Engineer: The target is nitrogen regulatory protein P-II from an unclassified Anderseniella: MKTHKKKRIEIMIEAAALHRIIEILDRFGVTGYTVLPALAGRGMSGDWQRDDVFGDTARIVSVVCITDPSREESVLLATKGIVERYIGIVSVCDVEVLRSEHF

The starting design is a 94-residue minibinder: SRTARIPVDDDLDIEVVLDGDDVTATITADGVVSVYEEDDLKEYWYNAEEDTLQIMVDVPSVDYSDPIVVLEDDAVVAVKNGLVVVTVDFSKVQ

The two are predicted to dock like this:
Amino acid sequence: MKTHKKKRIEIMIEAAALHRIIEILDRFGVTGYTVLPALAGRGMSGDWQRDDVFGDTARIVSVVCITDPSREESVLLATKGIVERYIGIVSVCDVEVLRSEHF
Amino acid sequence: SRTARIPVDDDLDIEVVLDGDDVTATITADGVVSVYEEDDLKEYWYNAEEDTLQIMVDVPSVDYSDPIVVLEDDAVVAVKNGLVVVTVDFSKVQ
Repeated sequence: MKTHKKKRIEIMIEAAALHRIIEILDRFGVTGYTVLPALAGRGMSGDWQRDDVFGDTARIVSVVCITDPSREESVLLATKGIVERYIGIVSVCDVEVLRSEHF
Repeated sequence: SRTARIPVDDDLDIEVVLDGDDVTATITADGVVSVYEEDDLKEYWYNAEEDTLQIMVDVPSVDYSDPIVVLEDDAVVAVKNGLVVVTVDFSKVQ
């Protein structure tokens, strides 16, 4: 079975920042990403952890893209300013995918 | 005022000026000089605690087939498909 090495970039961030993140991904040629809602969490900023009784923290989404390794640095640096303005975190890991033509 | 200049390549040069609360970006693209004040920027944001300025600007004439990334001690620039994204750390600007 042939697999292809890629980077999985996950941007967990306040929903208010989503359109800014998506525009950067689109303009920087990330051809596919998935937006996932987050139901609950702790530790993103510490502040929203204090609202745990009623869950009235800012909504968080996760933007997941799998992209060519050569594109990792530009995506991280282009999104860096947005991620720092909002409650958010970016993680990257190495993955292998079965169909590279979809990324 | 404080100024950061990022020569990206032979065809793209970026200068960002922070003068009090006023932001100006001067972008020379393919020999054409354009000046972007705050209302001309797609977005700008200054973080006073970190002394950093983040800007986004549409420069349609800048069409790279691959993303361009420049890392300097005081600035980061990422460019693709006519979008210029700049972060300046003014605590490191001379």

What does the site look like?

Analyst: It is a helical surface where the target's hydrophobic Ile24, Phe28, Leu77 and Ile82 lie among charged residues, including Arg20, Glu23, Arg27 and Arg85. The binder covers it mainly with beta strands. All structures and outcomes here are computed, with no affinity measurements behind them.

Engineer: What happens in the opening round, with Glu43Gly + Val69Ile + Val76Asp?

Analyst: The set is predicted to be very harmful, leaving no reliable pose. Glycine cannot make Glu43's salt bridges to the target's Arg20 and Arg85. The binder's Val69 and Val76 both touch the target's Leu77, so aspartate may bring charge into a greasy spot. No single swap can be blamed, and we keep the starting design.

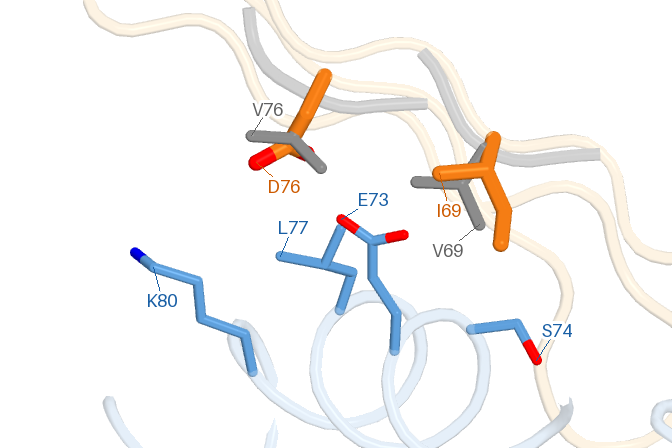
Val69Ile and Val76Asp, laid onto the earlier pose, near the target's Glu73, Ser74, Leu77 and Lys80, with old side chains gray, new ones orange and target residues blue. Only one of the repeated predictions is pictured each time, with dashes for its possible hydrogen bonds; the text goes by what most predictions agree on, which may be fewer bonds.

Engineer: And Glu43Asp alone?

Analyst: That is predicted to boost binding, and it becomes the best design so far. On strand 5, the shorter acid keeps the salt bridges to the target's Arg20 and Arg85. The binder's Trp45 gains contact with the target's Gly81, and its Gln54 hydrogen-bonds to the backbone of Leu77. Perhaps a shorter reach lets the sheet settle closer.

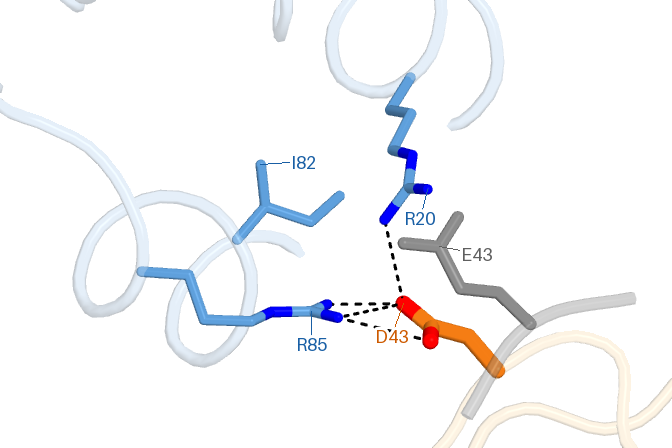
Glu43Asp with the target's Arg20, Ile82 and Arg85.

Engineer: What about Lys80Gly, on the binder's strand 8?

Analyst: It is predicted to be neutral and is not kept. Lysine rests against the target's Phe28, which glycine only grazes. The binder's Asp66 gains a salt bridge to the target's Arg71, but Gln54 loses its hydrogen bonds to the target's backbone and Glu50 its salt bridge to the target's own Lys80. These changes may cancel.

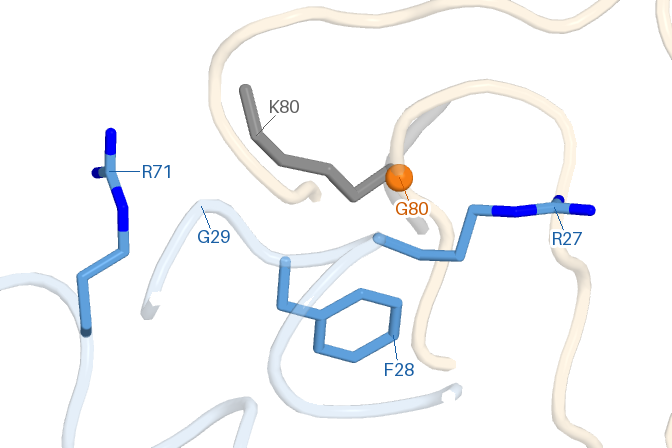
Lys80Gly with the target's Arg27, Phe28, Gly29 and Arg71.

Engineer: How does Asp66Asn + Val76Ile + Val79Ile fare?

Analyst: The calculation strongly disfavors it and finds no dependable pose, so it is dropped. In the best design so far, Asp66 has no stable target contact, Val79 brushes the target's Phe28, and Val76 meets Leu77. Extra bulk on strand 8 might spoil the fit, but the contacts do not explain so large an effect.

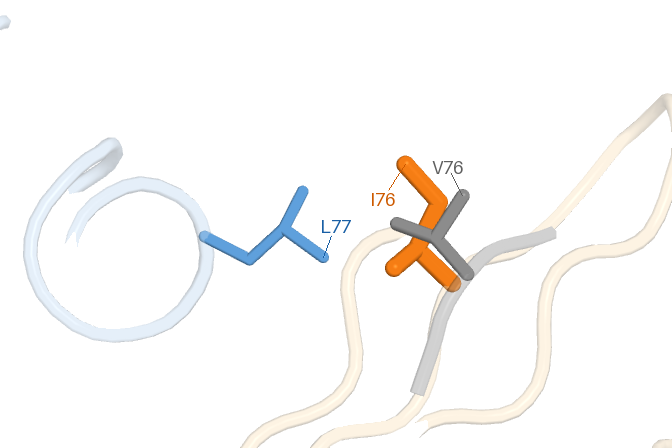
Val76Ile with the target's Leu77.

Engineer: What does Asp58Ser + Pro67Tyr + Leu83Gln do?

Analyst: It is predicted to diminish binding sharply, with no trustworthy placement, and is discarded. Serine cannot replace Asp58's salt bridge to the target's Arg27. Tyrosine is much larger than the loop proline lying against Phe28 and Ser74, and glutamine is polar where Leu83 covers Arg27 and Phe28. Any of these could be responsible.

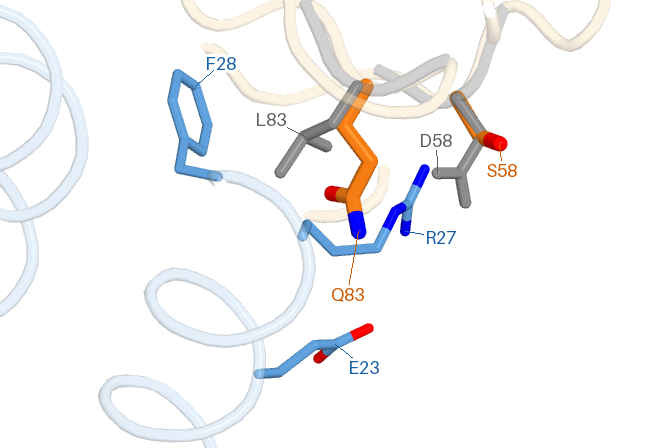
Leu83Gln and Asp58Ser, laid onto the earlier pose, with the target's Glu23, Arg27 and Phe28.

Engineer: What comes of Tyr44Asp?

Analyst: This swap is predicted to be deleterious, so tyrosine stays. Either residue only skims the target's Arg85, yet the binder's Trp45 loses contact with Gly81, and Glu50 and Gln54 lose polar links to the target. The effect looks indirect. Aspartate is a poor strand former and may unsettle strand 5.

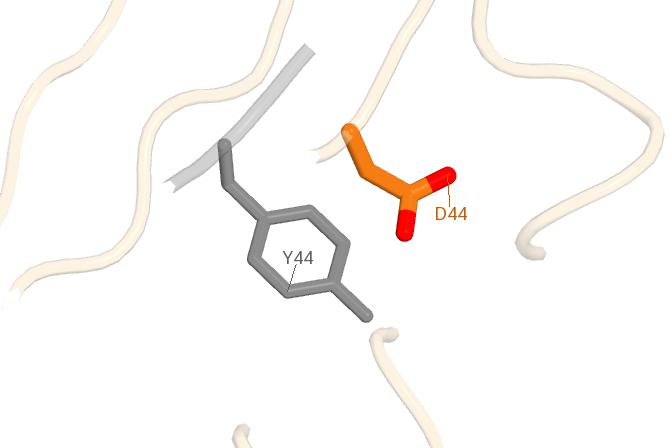
Tyr44Asp, with no target residue close enough to be drawn.

Engineer: And Lys42Met, on that same strand?

Analyst: It is predicted to be harmless, though not helpful, and we keep lysine. Lys42 forms a salt bridge with the target's Glu23 but also sits near the positive Arg27. Methionine simply leans on Glu23, so losing an attraction and a repulsion together may come out even.

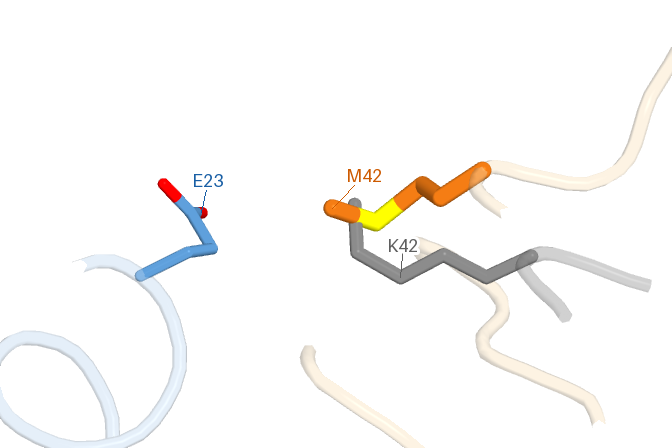
Lys42Met with the target's Glu23.

Engineer: What does the round with Met56Ala show?

Analyst: The calculation disfavors it, and methionine stays. From strand 6, Met56 reaches the target's Ile24 and Ile82, while alanine makes no lasting contact. The binder's Trp45 also slips off Gly81. This hydrophobic patch seems to need a side chain long enough to cover it.

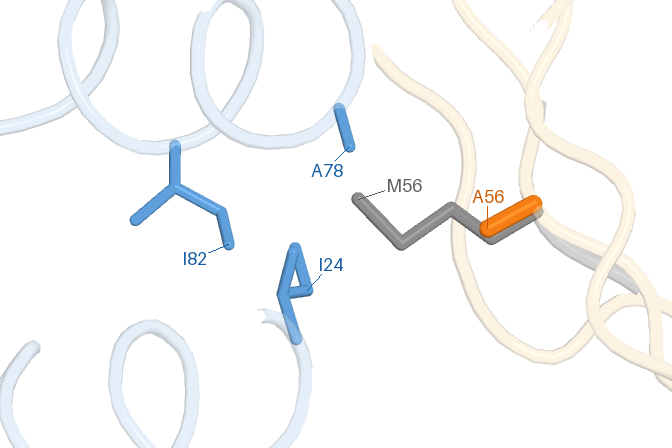
Met56Ala with the target's Ile24, Ala78 and Ile82.

Engineer: How about Trp45Ala?

Analyst: It is predicted to be harmful and is not carried forward. The indole spreads over the target's Gly81, Glu84 and Arg85. Alanine still touches Gly81 and Arg85, but the binder's Val69 loses its hold on Glu73, Ser74 and Leu77. A broad ring suits the open surface above a glycine and may steady the whole pose.

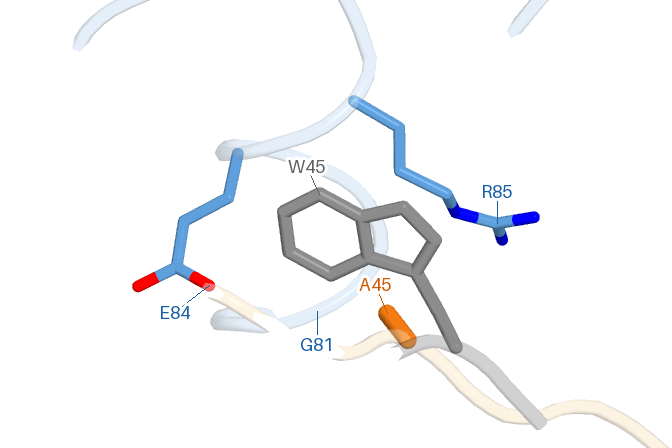
Trp45Ala with the target's Gly81, Glu84 and Arg85.

Engineer: What is the result of Asp43Asn + Pro67Ile + Lys80Tyr?

Analyst: It is predicted to be highly deleterious, yielding no credible pose, and is set aside. Asparagine lacks the charge that pairs Asp43 with the target's Arg20 and Arg85. The other swaps put bulkier groups beside the target's Phe28. Lost charge and crowding are both plausible causes, and this round cannot separate them.

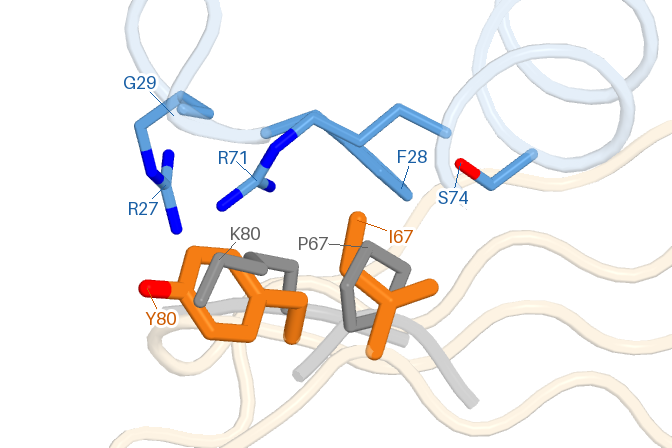
Pro67Ile and Lys80Tyr with the target's Arg27, Phe28, Gly29, Arg71 and Ser74.

Engineer: And Leu83Tyr by itself?

Analyst: It is predicted to diminish binding greatly, leaving the pose uncertain, so leucine remains. On strand 9, Leu83 nestles against the target's Arg27 and Phe28. Tyrosine's ring and hydroxyl together may be too long or too polar for that space in this design.

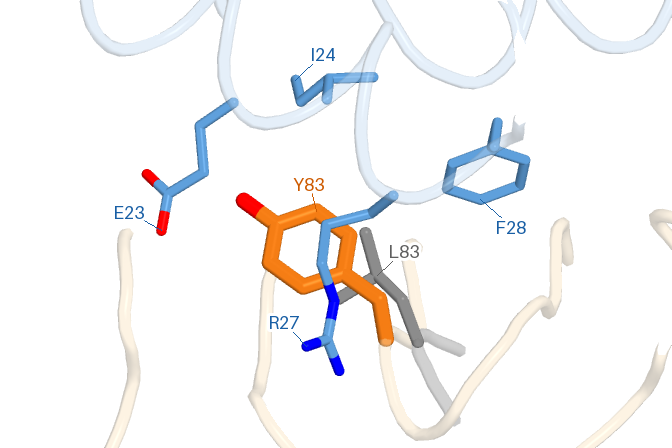
Leu83Tyr with the target's Glu23, Ile24, Arg27 and Phe28.

Engineer: What happens with Ala25Leu + Gln54Asn + Thr87Ile?

Analyst: The combination is predicted to be beneficial and joins Asp43 in the best design so far. Ile87 lies against the target's Lys80, probably along its hydrocarbon stem, where threonine has no steady contact. Asn54 gives up glutamine's hydrogen bonds to the backbone of the target's Leu77 and Gly81, and Glu50 loses its salt bridge. Position 25 stays out of the interface. New packing may outweigh those losses, but no swap earns the credit alone.

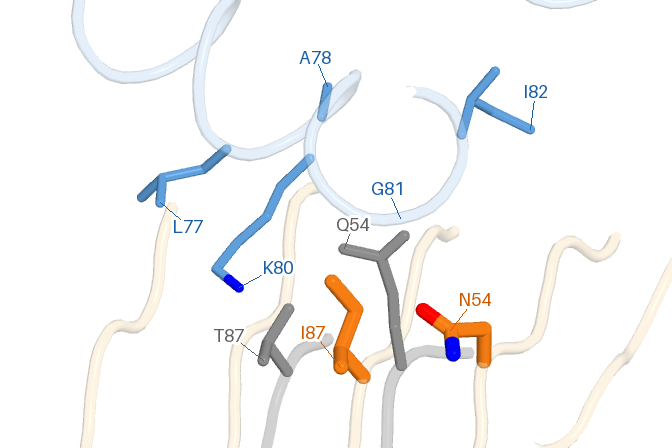
Gln54Asn and Thr87Ile with the target's Leu77, Ala78, Lys80, Gly81 and Ile82.

Engineer: What does Lys80Gly do on this background?

Analyst: Here the calculation favors it, and it enters the best design so far. Again glycine gives up the packing against the target's Phe28, and the binder's Asp66 pairs with Arg71. The binder's Asn81 also gains a hydrogen bond to the backbone of Arg27. The Gln54 and Glu50 links lost in the earlier attempt are already gone, so the swap may now cost less.

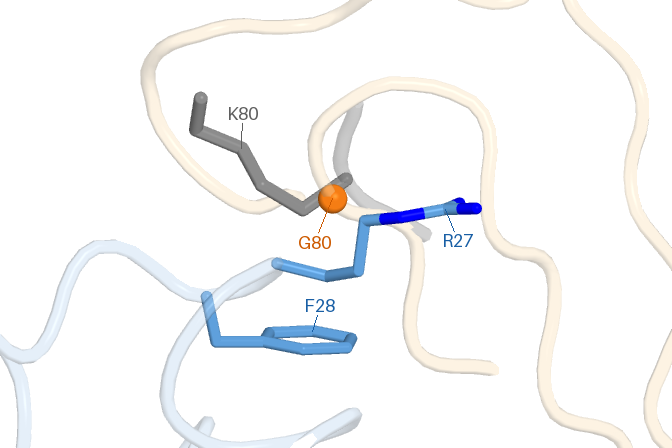
Lys80Gly with the target's Arg27 and Phe28.

Engineer: How does Thr28Glu + Val69Ile + Leu71Glu compare?

Analyst: It is predicted to be neutral and is not adopted. The binder's position 28 makes no regular target contact, and Ile69 meets the target's Glu73, Ser74 and Leu77 just as valine does. Glu71 reaches Leu77 but sits near the like-charged Glu73, and the salt bridge from Asp66 to the target's Arg71 disappears. The added contact may be offset by poorer electrostatics.

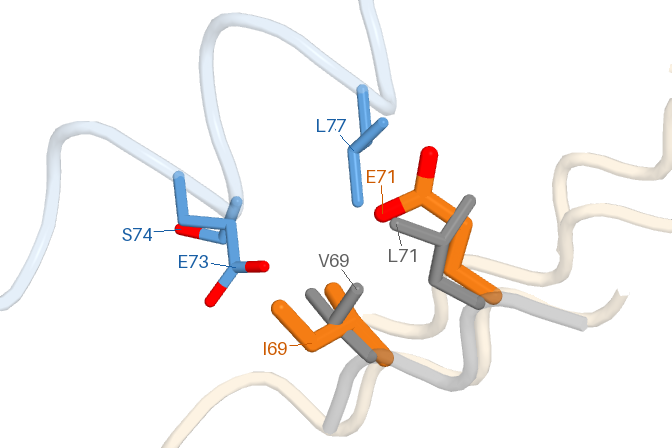
Val69Ile and Leu71Glu with the target's Glu73, Ser74 and Leu77.

Engineer: And Leu25Val + Leu83Phe + Ile87Gln?

Analyst: Together they are predicted to be harmless but bring no gain, so the best design so far stands. Val25 stays clear of the target. Phe83 keeps leucine's contact with the target's Arg27 but not Ile24, and Gln87 trades packing for hydrogen bonds to the target's Lys80 and Glu84. A ring can therefore fit at 83. The earlier tyrosine result could reflect its hydroxyl or the different surrounding sequence.

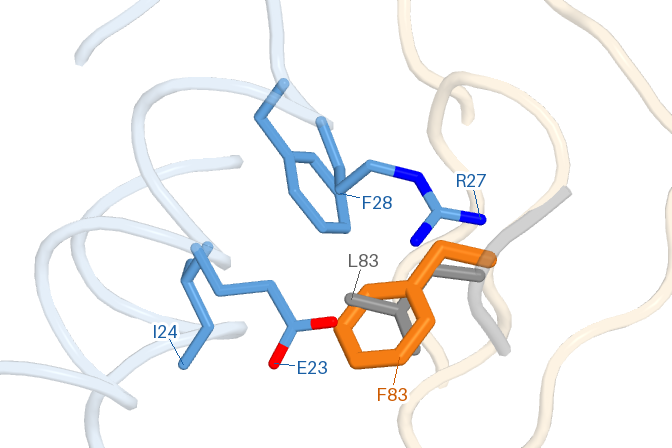
Leu83Phe with the target's Glu23, Ile24, Arg27 and Phe28.

Engineer: What about Lys42Pro + Met56Leu + Val69Ile?

Analyst: That set is predicted to be severely harmful and is dropped. Proline loses Lys42's contacts with the target's Arg20 and Glu23. Leu56 touches Ile24 and Ile82 instead of Arg20 and Ile24, and Ile69 loses Leu77. Proline lacks a backbone NH and may distort strand 5, making it a likely suspect, though it is not tested alone.

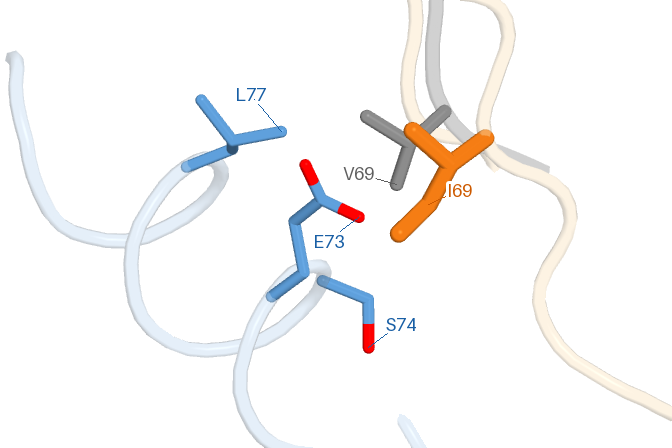
Val69Ile with the target's Glu73, Ser74 and Leu77.

Engineer: Which design comes out best overall?

Analyst: The one carrying Ala25Leu + Glu43Asp + Gln54Asn + Lys80Gly + Thr87Ile. It is strongly favored by the calculation over the start, and its interface is modelled with confidence. Its sequence is: SRTARIPVDDDLDIEVVLDGDDVTLTITADGVVSVYEEDDLKDYWYNAEEDTLNIMVDVPSVDYSDPIVVLEDDAVVAVGNGLVVVIVDFSKVQ

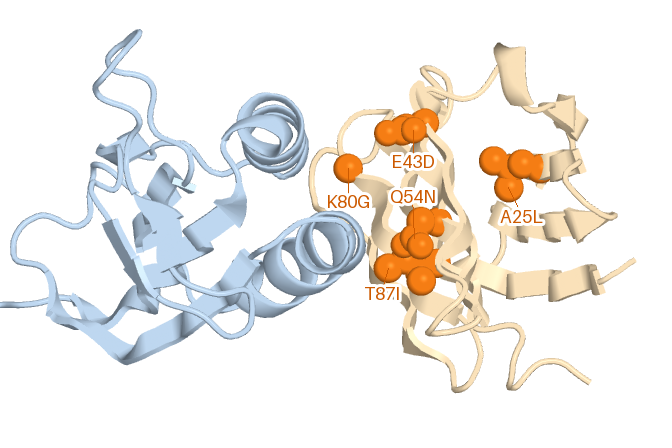
The whole final complex, with the target pale blue, the binder pale orange and side chains that differ from the start as orange spheres.

Engineer: So what does this target want from a binder?

Analyst: The predictions favor hydrophobic cover with acids facing the target's arginines. At binder position 43, aspartate is preferred to glutamate for Arg20 and Arg85. Asp58 and Asp66 pair with Arg27 and Arg71, though neither is tested alone. Single swaps support a broad ring at 45, over Gly81 and Arg85, and a long hydrophobic chain at 56, against Ile24.

Elsewhere on the binder, Leu83 covers the target's Ile24 and Arg27, Pro67 and Ala78 meet Phe28, and Val69 and Val76 meet Leu77. Glycine at 80 is predicted to help only on the later background. Position 42 tolerates lysine or methionine, and 87 appears to accept isoleucine or glutamine.

The predictions argue against alanine at 45 or 56, aspartate at 44 and tyrosine at 83. With less certainty, since these come from combined swaps, they also warn against removing the charge at 43, burying an acid at 76, enlarging 67 or putting proline into strand 5.